The binder, an antibody Fv, covered a surface of benzoyl-CoA oxygenase component A from Thermosediminibacteraceae where loops and short helices set hydrophobic side chains beside a run of glutamates. All structures and outcomes described here came from computation, not experiment.

Target: MLVIDKTECIGCGTCFHLCPFDAIKEKHYGGKEIYEVIEESCMECLLCLKACPLRAVNWKEEDFERWDSVDKVC

Starting design: VH: QVQLQQPGTDLVKPGASVKLSCKASGYTFTDHLMHWVKQRPGQGLEWIGNIRPKSGKINQNEKFKNKATLTVDKSSSTAYMHLSSLTSEDSAVYYCAIKDYGVLYWGQGTTLTVSS VL: DIVMTQSQKFMSTSVGDRVSVTCKASQNVREVLAWYQQKPGQSPKALIYSADLRNSGVPDRFTGSGSGTDFTLTISDVQSEDLTEYFCEQLFSLPMTFGGGTKLEIK

Here is the predicted structure of the unmutated complex.
Amino acid sequence: MLVIDKTECIGCGTCFHLCPFDAIKEKHYGGKEIYEVIEESCMECLLCLKACPLRAVNWKEEDFERWDSVDKVC
Amino acid sequence: QVQLQQPGTDLVKPGASVKLSCKASGYTFTDHLMHWVKQRPGQGLEWIGNIRPKSGKINQNEKFKNKATLTVDKSSSTAYMHLSSLTSEDSAVYYCAIKDYGVLYWGQGTTLTVSS
Amino acid sequence: DIVMTQSQKFMSTSVGDRVSVTCKASQNVREVLAWYQQKPGQSPKALIYSADLRNSGVPDRFTGSGSGTDFTLTISDVQSEDLTEYFCEQLFSLPMTFGGGTKLEIK
């Protein structure tokens, strides 16, 4: 599942405008506009992750068993 | 480790129905979309649809709307695809798959043969 | 539906060559394109996602490029195990759709 780090997000809206599944919504946090991934609508296409200028879009950490080579890259 | 266990083969008669299973292990079942994909011999992949196990929400290819029904059993971490009114056109390999961290994890596929 | 076209159904190549497999989308899919390899009797394996990002464990000789509608999978220094089938796939719009496949064969 993809999440937007609300402390890293500057509210630029790039992810919101690009999302082909309308899975990004504007939210209020700390007196500013930020964006949030709506899990129910997200298809994990990764466009928002690649496009975010602040790299605020990441995978949520899970109990997922490691694929041997993937986890070591990050 | 992540596993998606599917029966290797299933043989059915035309007009019958079948329920294909995909038992997941090695990850949190409710956190990932479960996709179903059809592959006929000599053909590419056809996306049937997906199901979000947490809510039961389905996104389905219109081509399969009256053919395939997707369900999950969260207690057994198992996804199911019910295929109805089987014809020879339904003979194919059916995969379940999940996508996470940029990596696709595929089941081994179930080879369905519809024999008249 | 977005149609994914791989105009080359078969390509002949030799071990050590450079070969490029092409994929064309009927609509702009931005960078939401993946490449798969499938050997006979096996399930597909993801090579490239997001048009140009190599999946973990995939050799450096596999390179993805392109955006929008025109995409290329390039295999440098072709190995004997690379002589198999390749598909593109888009997830920009539902339904997810796939190219018809390109089989690499020994020359």

Binder residues carry the prefix H: (heavy chain) or L: (light chain), and target residues carry none. Numbering is sequential along each chain and follows no antibody scheme. Each variant was built on, and compared with, the best design so far, called the reference.

## Variant 1

The H:G26K/L:E31Y/L:S56D/L:F92R variant was assessed, and its predicted effect was negligible. L:Y31 packed against L47 and K50, which the glutamate had only grazed, and hydrogen-bonded to the backbone of L47 and A51. L:R92 retained the phenylalanine's contacts with P20 and L47, but H:Y27 lost F64. Gains and losses may have cancelled, and the starting design remained the reference.

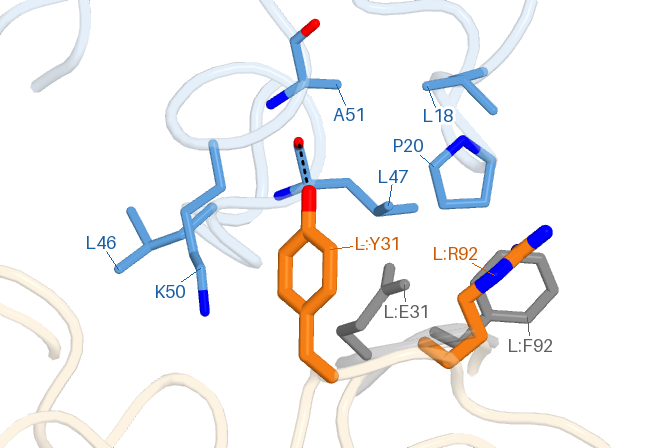
L:F92R and L:E31Y near P20, L47, K50 and A51, with old side chains gray, new ones orange and target residues blue. Dashes in these pictures mark polar contacts in a single prediction; the description keeps to bonds found in a majority of the models.

## Variant 2

With H:T28Q/H:D31N/H:D100R/L:S50F, the predicted result was an improvement in binding. In CDR-H1, H:D31 had placed a negative charge near E62, whereas the neutral asparagine hydrogen-bonded to it. In CDR-L2, L:F50 traded a backbone hydrogen bond with K50 for packing against L46, L47 and K50. Relieved repulsion and added hydrophobic contact plausibly outweighed the loss of packing on F64 and of the salt bridge from L:D52 to K50. All four mutations were carried forward.

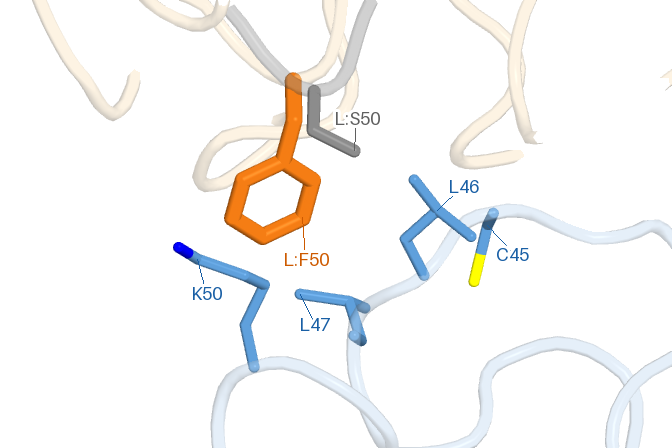
L:S50F beside C45, L46, L47 and K50.

## Variant 3

Against the new reference, H:R52W/H:S55R/L:V32M/L:F92L was predicted to bind far more weakly. H:R52 had hydrogen-bonded to the backbone of E39, E40 and C42, an arrangement tryptophan cannot reproduce, while L:V32 and L:F92 had both rested on L47. The variant could not be placed reliably on the target, so the cause remained uncertain.

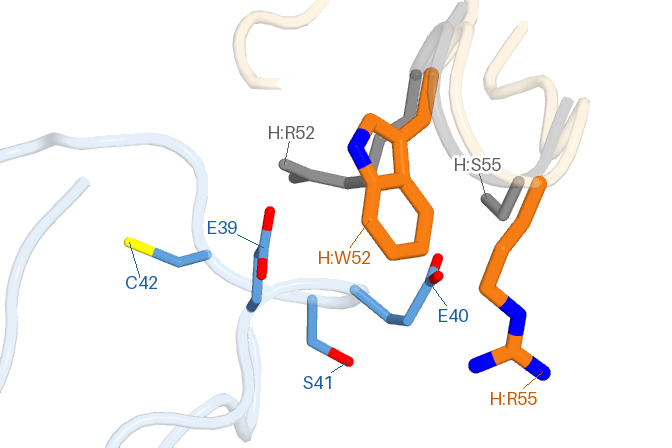
H:R52W and H:S55R near E39, E40, S41 and C42, with the variant laid onto the earlier design's pose.

## Variant 4

The L:E31L/L:S93W variant showed much poorer predicted binding. The original residues had only brushed L47 and F21, respectively. Tryptophan may have been too bulky at the edge of CDR-L3, but no dependable model of the complex emerged to support this.

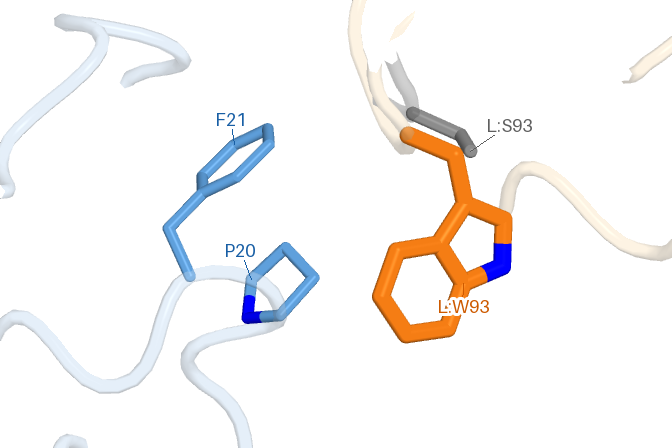
L:S93W beside P20 and F21.

## Variant 5

When H:T30S/H:R100K/L:L94Y was applied, binding was expected to weaken. L:Y94 kept the leucine's contact with F21 and added M43, while H:K100, like the arginine, hardly reached the target. H:K57 lost its hydrogen bond to the E40 backbone, but the contacts offered no fuller explanation.

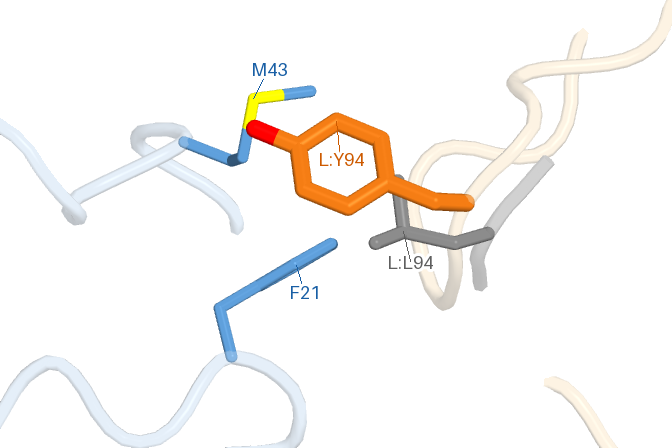
L:L94Y beside F21 and M43.

## Variant 6

For H:Q28T/H:N31D/H:K99M/L:F50S, predicted affinity declined. Three of these mutations restored starting residues, bringing back the repulsion with E62 and removing the ring from L46 and L47. The L:D52 salt bridge to K50 returned, evidently without compensating. H:M99 also gave up the lysine's charge and its packing against E44, so the reversions could not be judged alone.

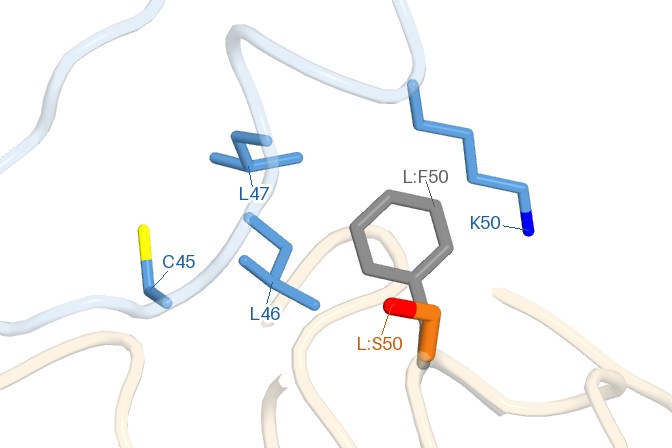
L:F50S beside C45, L46, L47 and K50.

## Variant 7

The H:N59G/H:K99Q/L:E31D variant was assessed, and its predicted effect was detrimental. No trustworthy binding geometry was found. Of the replaced residues, only H:K99 had made firm contact, with E44. Removing a positive charge beside this glutamate had now twice accompanied a decline, although never as the sole change.

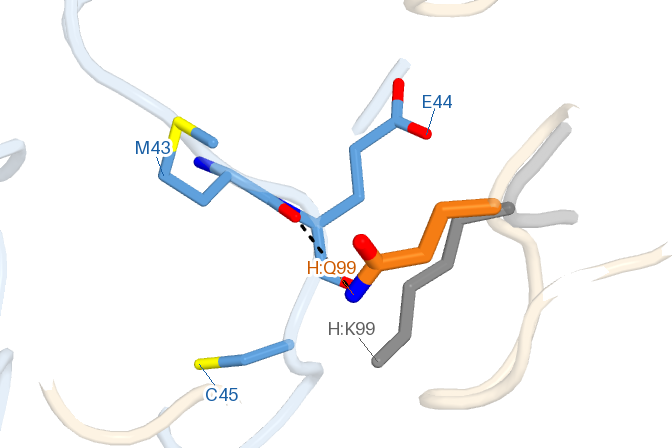
H:K99Q near M43, E44 and C45.

## Variant 8

With H:Y27L/L:L91N, the predicted result was stronger binding. In CDR-L3, L:N91 exchanged the leucine's packing on F21 for a hydrogen bond to the M43 backbone, while neither side chain at H:27 made lasting contact. CDR-H3 also engaged more fully: H:R100 lay against W59 and formed a salt bridge with E61, and H:Y101 reached L46. The new polar anchor may have helped seat that loop. Both mutations entered the reference.

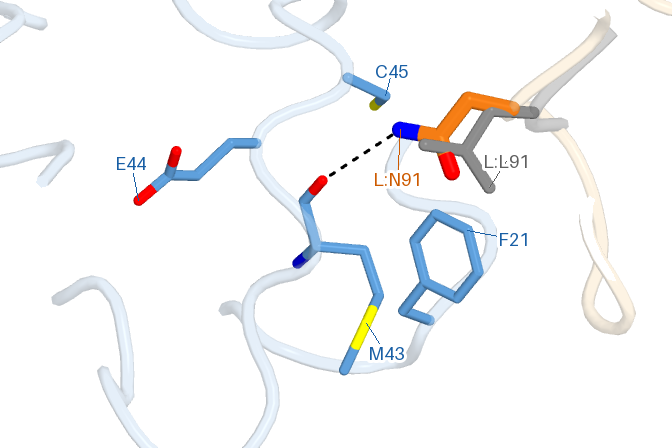
L:L91N among F21, M43, E44 and C45.

## Variant 9

Compared with this reference, H:L33I/H:N50Y/L:F92K was predicted to bind more weakly. H:I33 and H:Y50 both packed against M43, but L:K92 kept only P20 and let go of L47. CDR-H3 gained backbone hydrogen bonds to E44 while losing W59, E61 and L46, apparently a poor exchange.

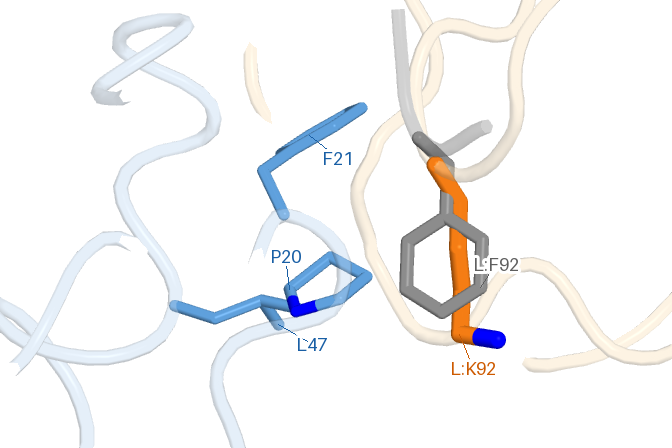
L:F92K near P20, F21 and L47.

## Variant 10

The H:S55K/L:Y49D variant showed poorer predicted binding. H:K55 replaced the serine's hydrogen bond to E40 with a salt bridge. However, the framework residue L:Y49 had covered L46, and aspartate, short and charged, did not. L:F50 also lost L46, and H:R100 lost W59. Uncovering hydrophobic surface may have cost more than an ion pair returned.

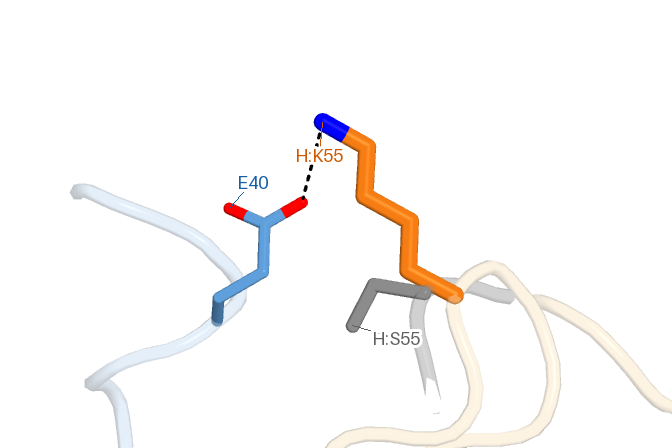
H:S55K beside E40.

## Variant 11

When H:R100K/L:L53I/L:L94I was applied, binding was expected to weaken. The isoleucines behaved like the leucines they replaced, L:I53 skimming K50 and L:I94 contacting F21 and M43. H:K100 held neither W59 nor E61, and H:Y101 left L46. Arginine's flat guanidinium group can lie against a ring while pairing with a carboxylate, which may explain why lysine did not reproduce its contacts.

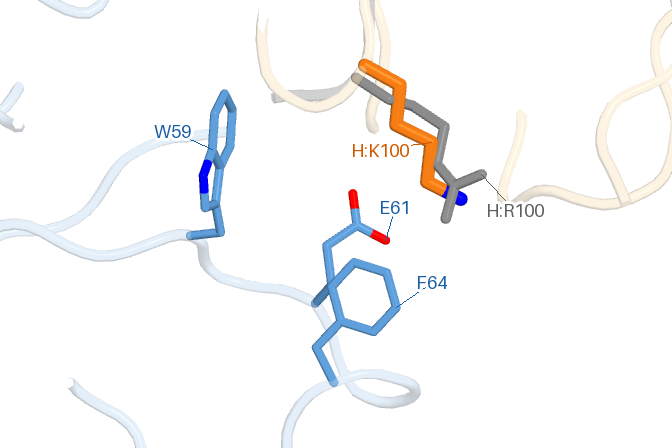
H:R100K near W59, E61 and F64.

## Variant 12

For H:H32L/H:K57N, predicted affinity declined. H:N57 preserved the hydrogen bond to the E40 backbone but not the lysine's packing, and H:L32 lost the histidine's slight contact with E61. The binder shifted, and although H:N31 gained a hydrogen bond to D63, CDR-H3 again released W59, E61 and L46.

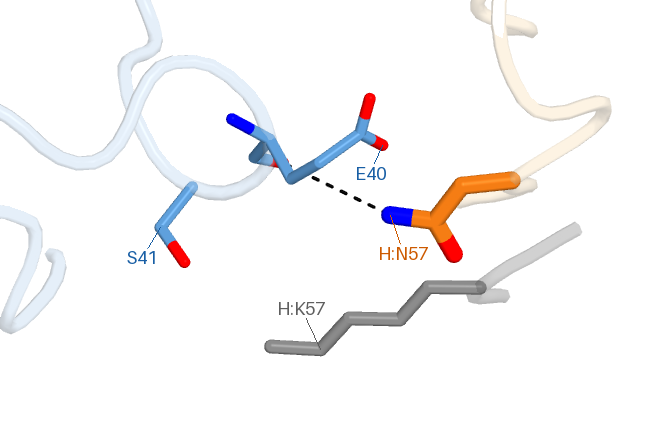
H:K57N beside E40 and S41.

## Variant 13

The H:S55H/H:G102I variant was assessed, and its predicted effect was strongly detrimental. H:H55 hydrogen-bonded to E39 instead of E40, and H:I102 packed on L46, which the glycine had scarcely reached. Meanwhile H:R100 lost W59 and E61, and H:K54 approached the like-charged K60. Larger side chains may have disturbed neighboring residues even while making contacts of their own.

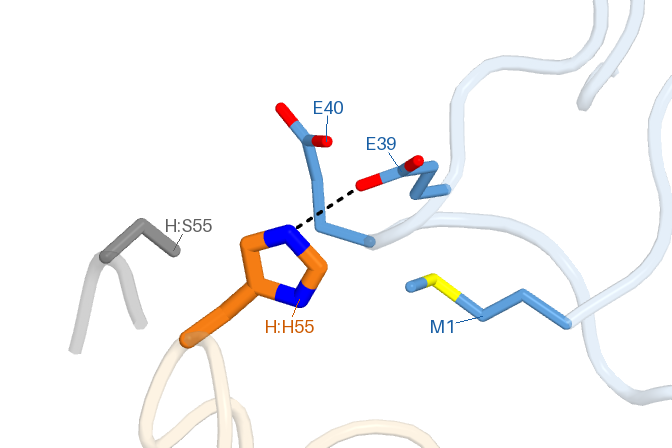
H:S55H near M1, E39 and E40.

## Variant 14

With L:F50T/L:F92W/L:S93G, the predicted result was a loss of binding. L:T50 retained L46 and K50 but not L47, while L:W92 kept the phenylalanine's partners. K50 gained a backbone hydrogen bond and salt bridges to L:E31 and L:D52, and H:R100 lost W59. As with serine at L:50, polar contacts to K50 seemed a weak substitute for the ring.

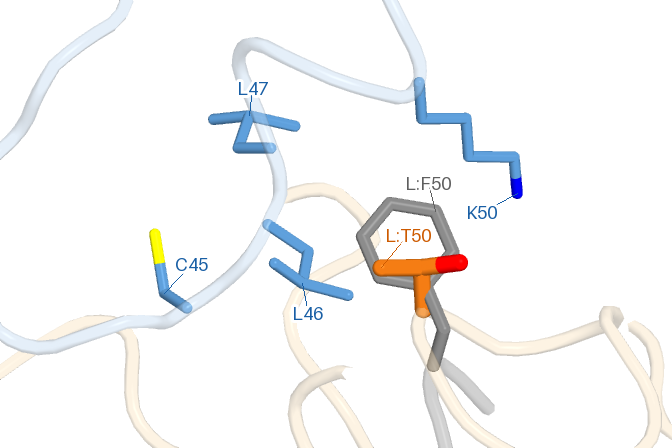
L:F50T beside C45, L46, L47 and K50.

## Variant 15

Against the reference, H:R52A/H:R100K/L:Y49I was predicted to bind about equally well. H:A52 lost the backbone hydrogen bonds to E39 and C42, H:K100 lost W59 and E61, and L:I49 only grazed L46. The binder moved, bringing H:L33 onto E40 and H:H35 onto M43. This may have compensated, but the contacts did not fully account for the tie. The reference was retained.

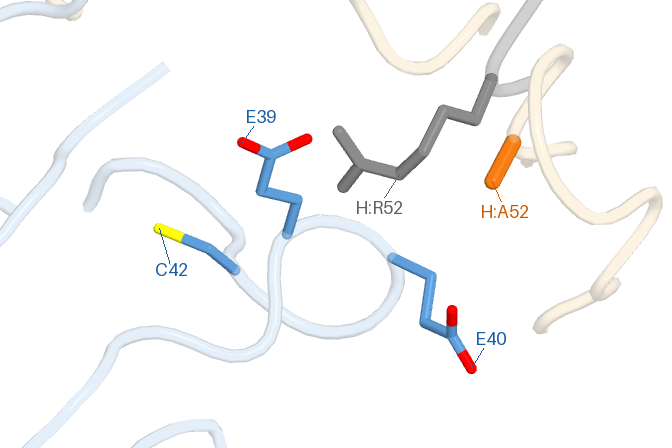
H:R52A near E39, E40 and C42.

## Variant 16

The H:K99R/L:L33V/L:L53M variant showed much better predicted binding. H:R99 packed against E44, which the lysine had by then only skirted. L:V33 stayed clear of the target, and L:M53 remained marginal at K50. CDR-H1 gained hydrogen bonds from H:Q28 and H:H32 to E62, and H:N31 reached M1, although H:R100 left W59. The arginine was the most direct explanation, but no variant isolated it. All three mutations were kept.

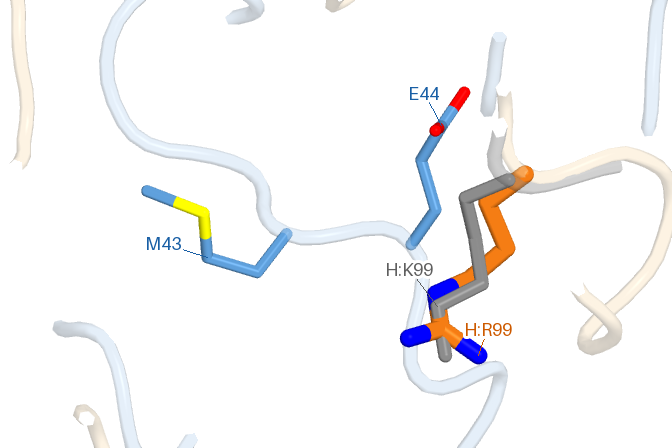
H:K99R beside M43 and E44.

## What the target favored

Variant 16 was the best design overall, with a confidently modelled interface and far better predicted binding than the start. It carried H:Y27L/H:T28Q/H:D31N/H:K99R/H:D100R and L:L33V/L:S50F/L:L53M/L:L91N.

Final design: VH: QVQLQQPGTDLVKPGASVKLSCKASGLQFTNHLMHWVKQRPGQGLEWIGNIRPKSGKINQNEKFKNKATLTVDKSSSTAYMHLSSLTSEDSAVYYCAIRRYGVLYWGQGTTLTVSS VL: DIVMTQSQKFMSTSVGDRVSVTCKASQNVREVVAWYQQKPGQSPKALIYFADMRNSGVPDRFTGSGSGTDFTLTISDVQSEDLTEYFCEQNFSLPMTFGGGTKLEIK

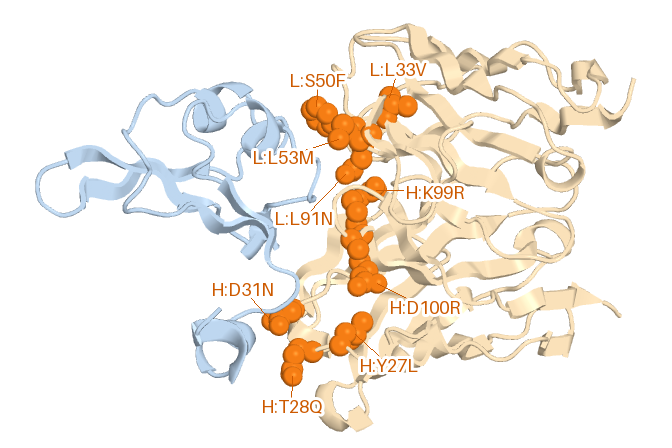
The final complex, with the target pale blue, the binder pale orange and side chains that differ from the start as orange spheres.

Because mutations came in groups, the preferences at individual positions remain inferences. On the acidic surface, the predictions favored arginines at H:99 and H:100, facing E44 and E61, and neutral hydrogen-bonding residues at H:28, H:31 and H:32 around E62. H:R52, H:K54, H:S55 and H:K57 held E39 and E40, although H:R52 proved replaceable in one shifted complex.

On the hydrophobic surface, the predictions favored aromatic rings at L:49, L:50 and H:101 over L46 and its neighbors. L:F92 covered P20 and L47, L:L94 covered F21 and M43, and a small amide at L:91 bonded to the M43 backbone.

The predictions argued against an acidic residue at H:31 or L:49, an uncharged one at H:99, a small polar one at L:50, and anything larger than serine at H:55. New contacts seldom helped when they came at the expense of those between CDR-H3 and E61 or L46.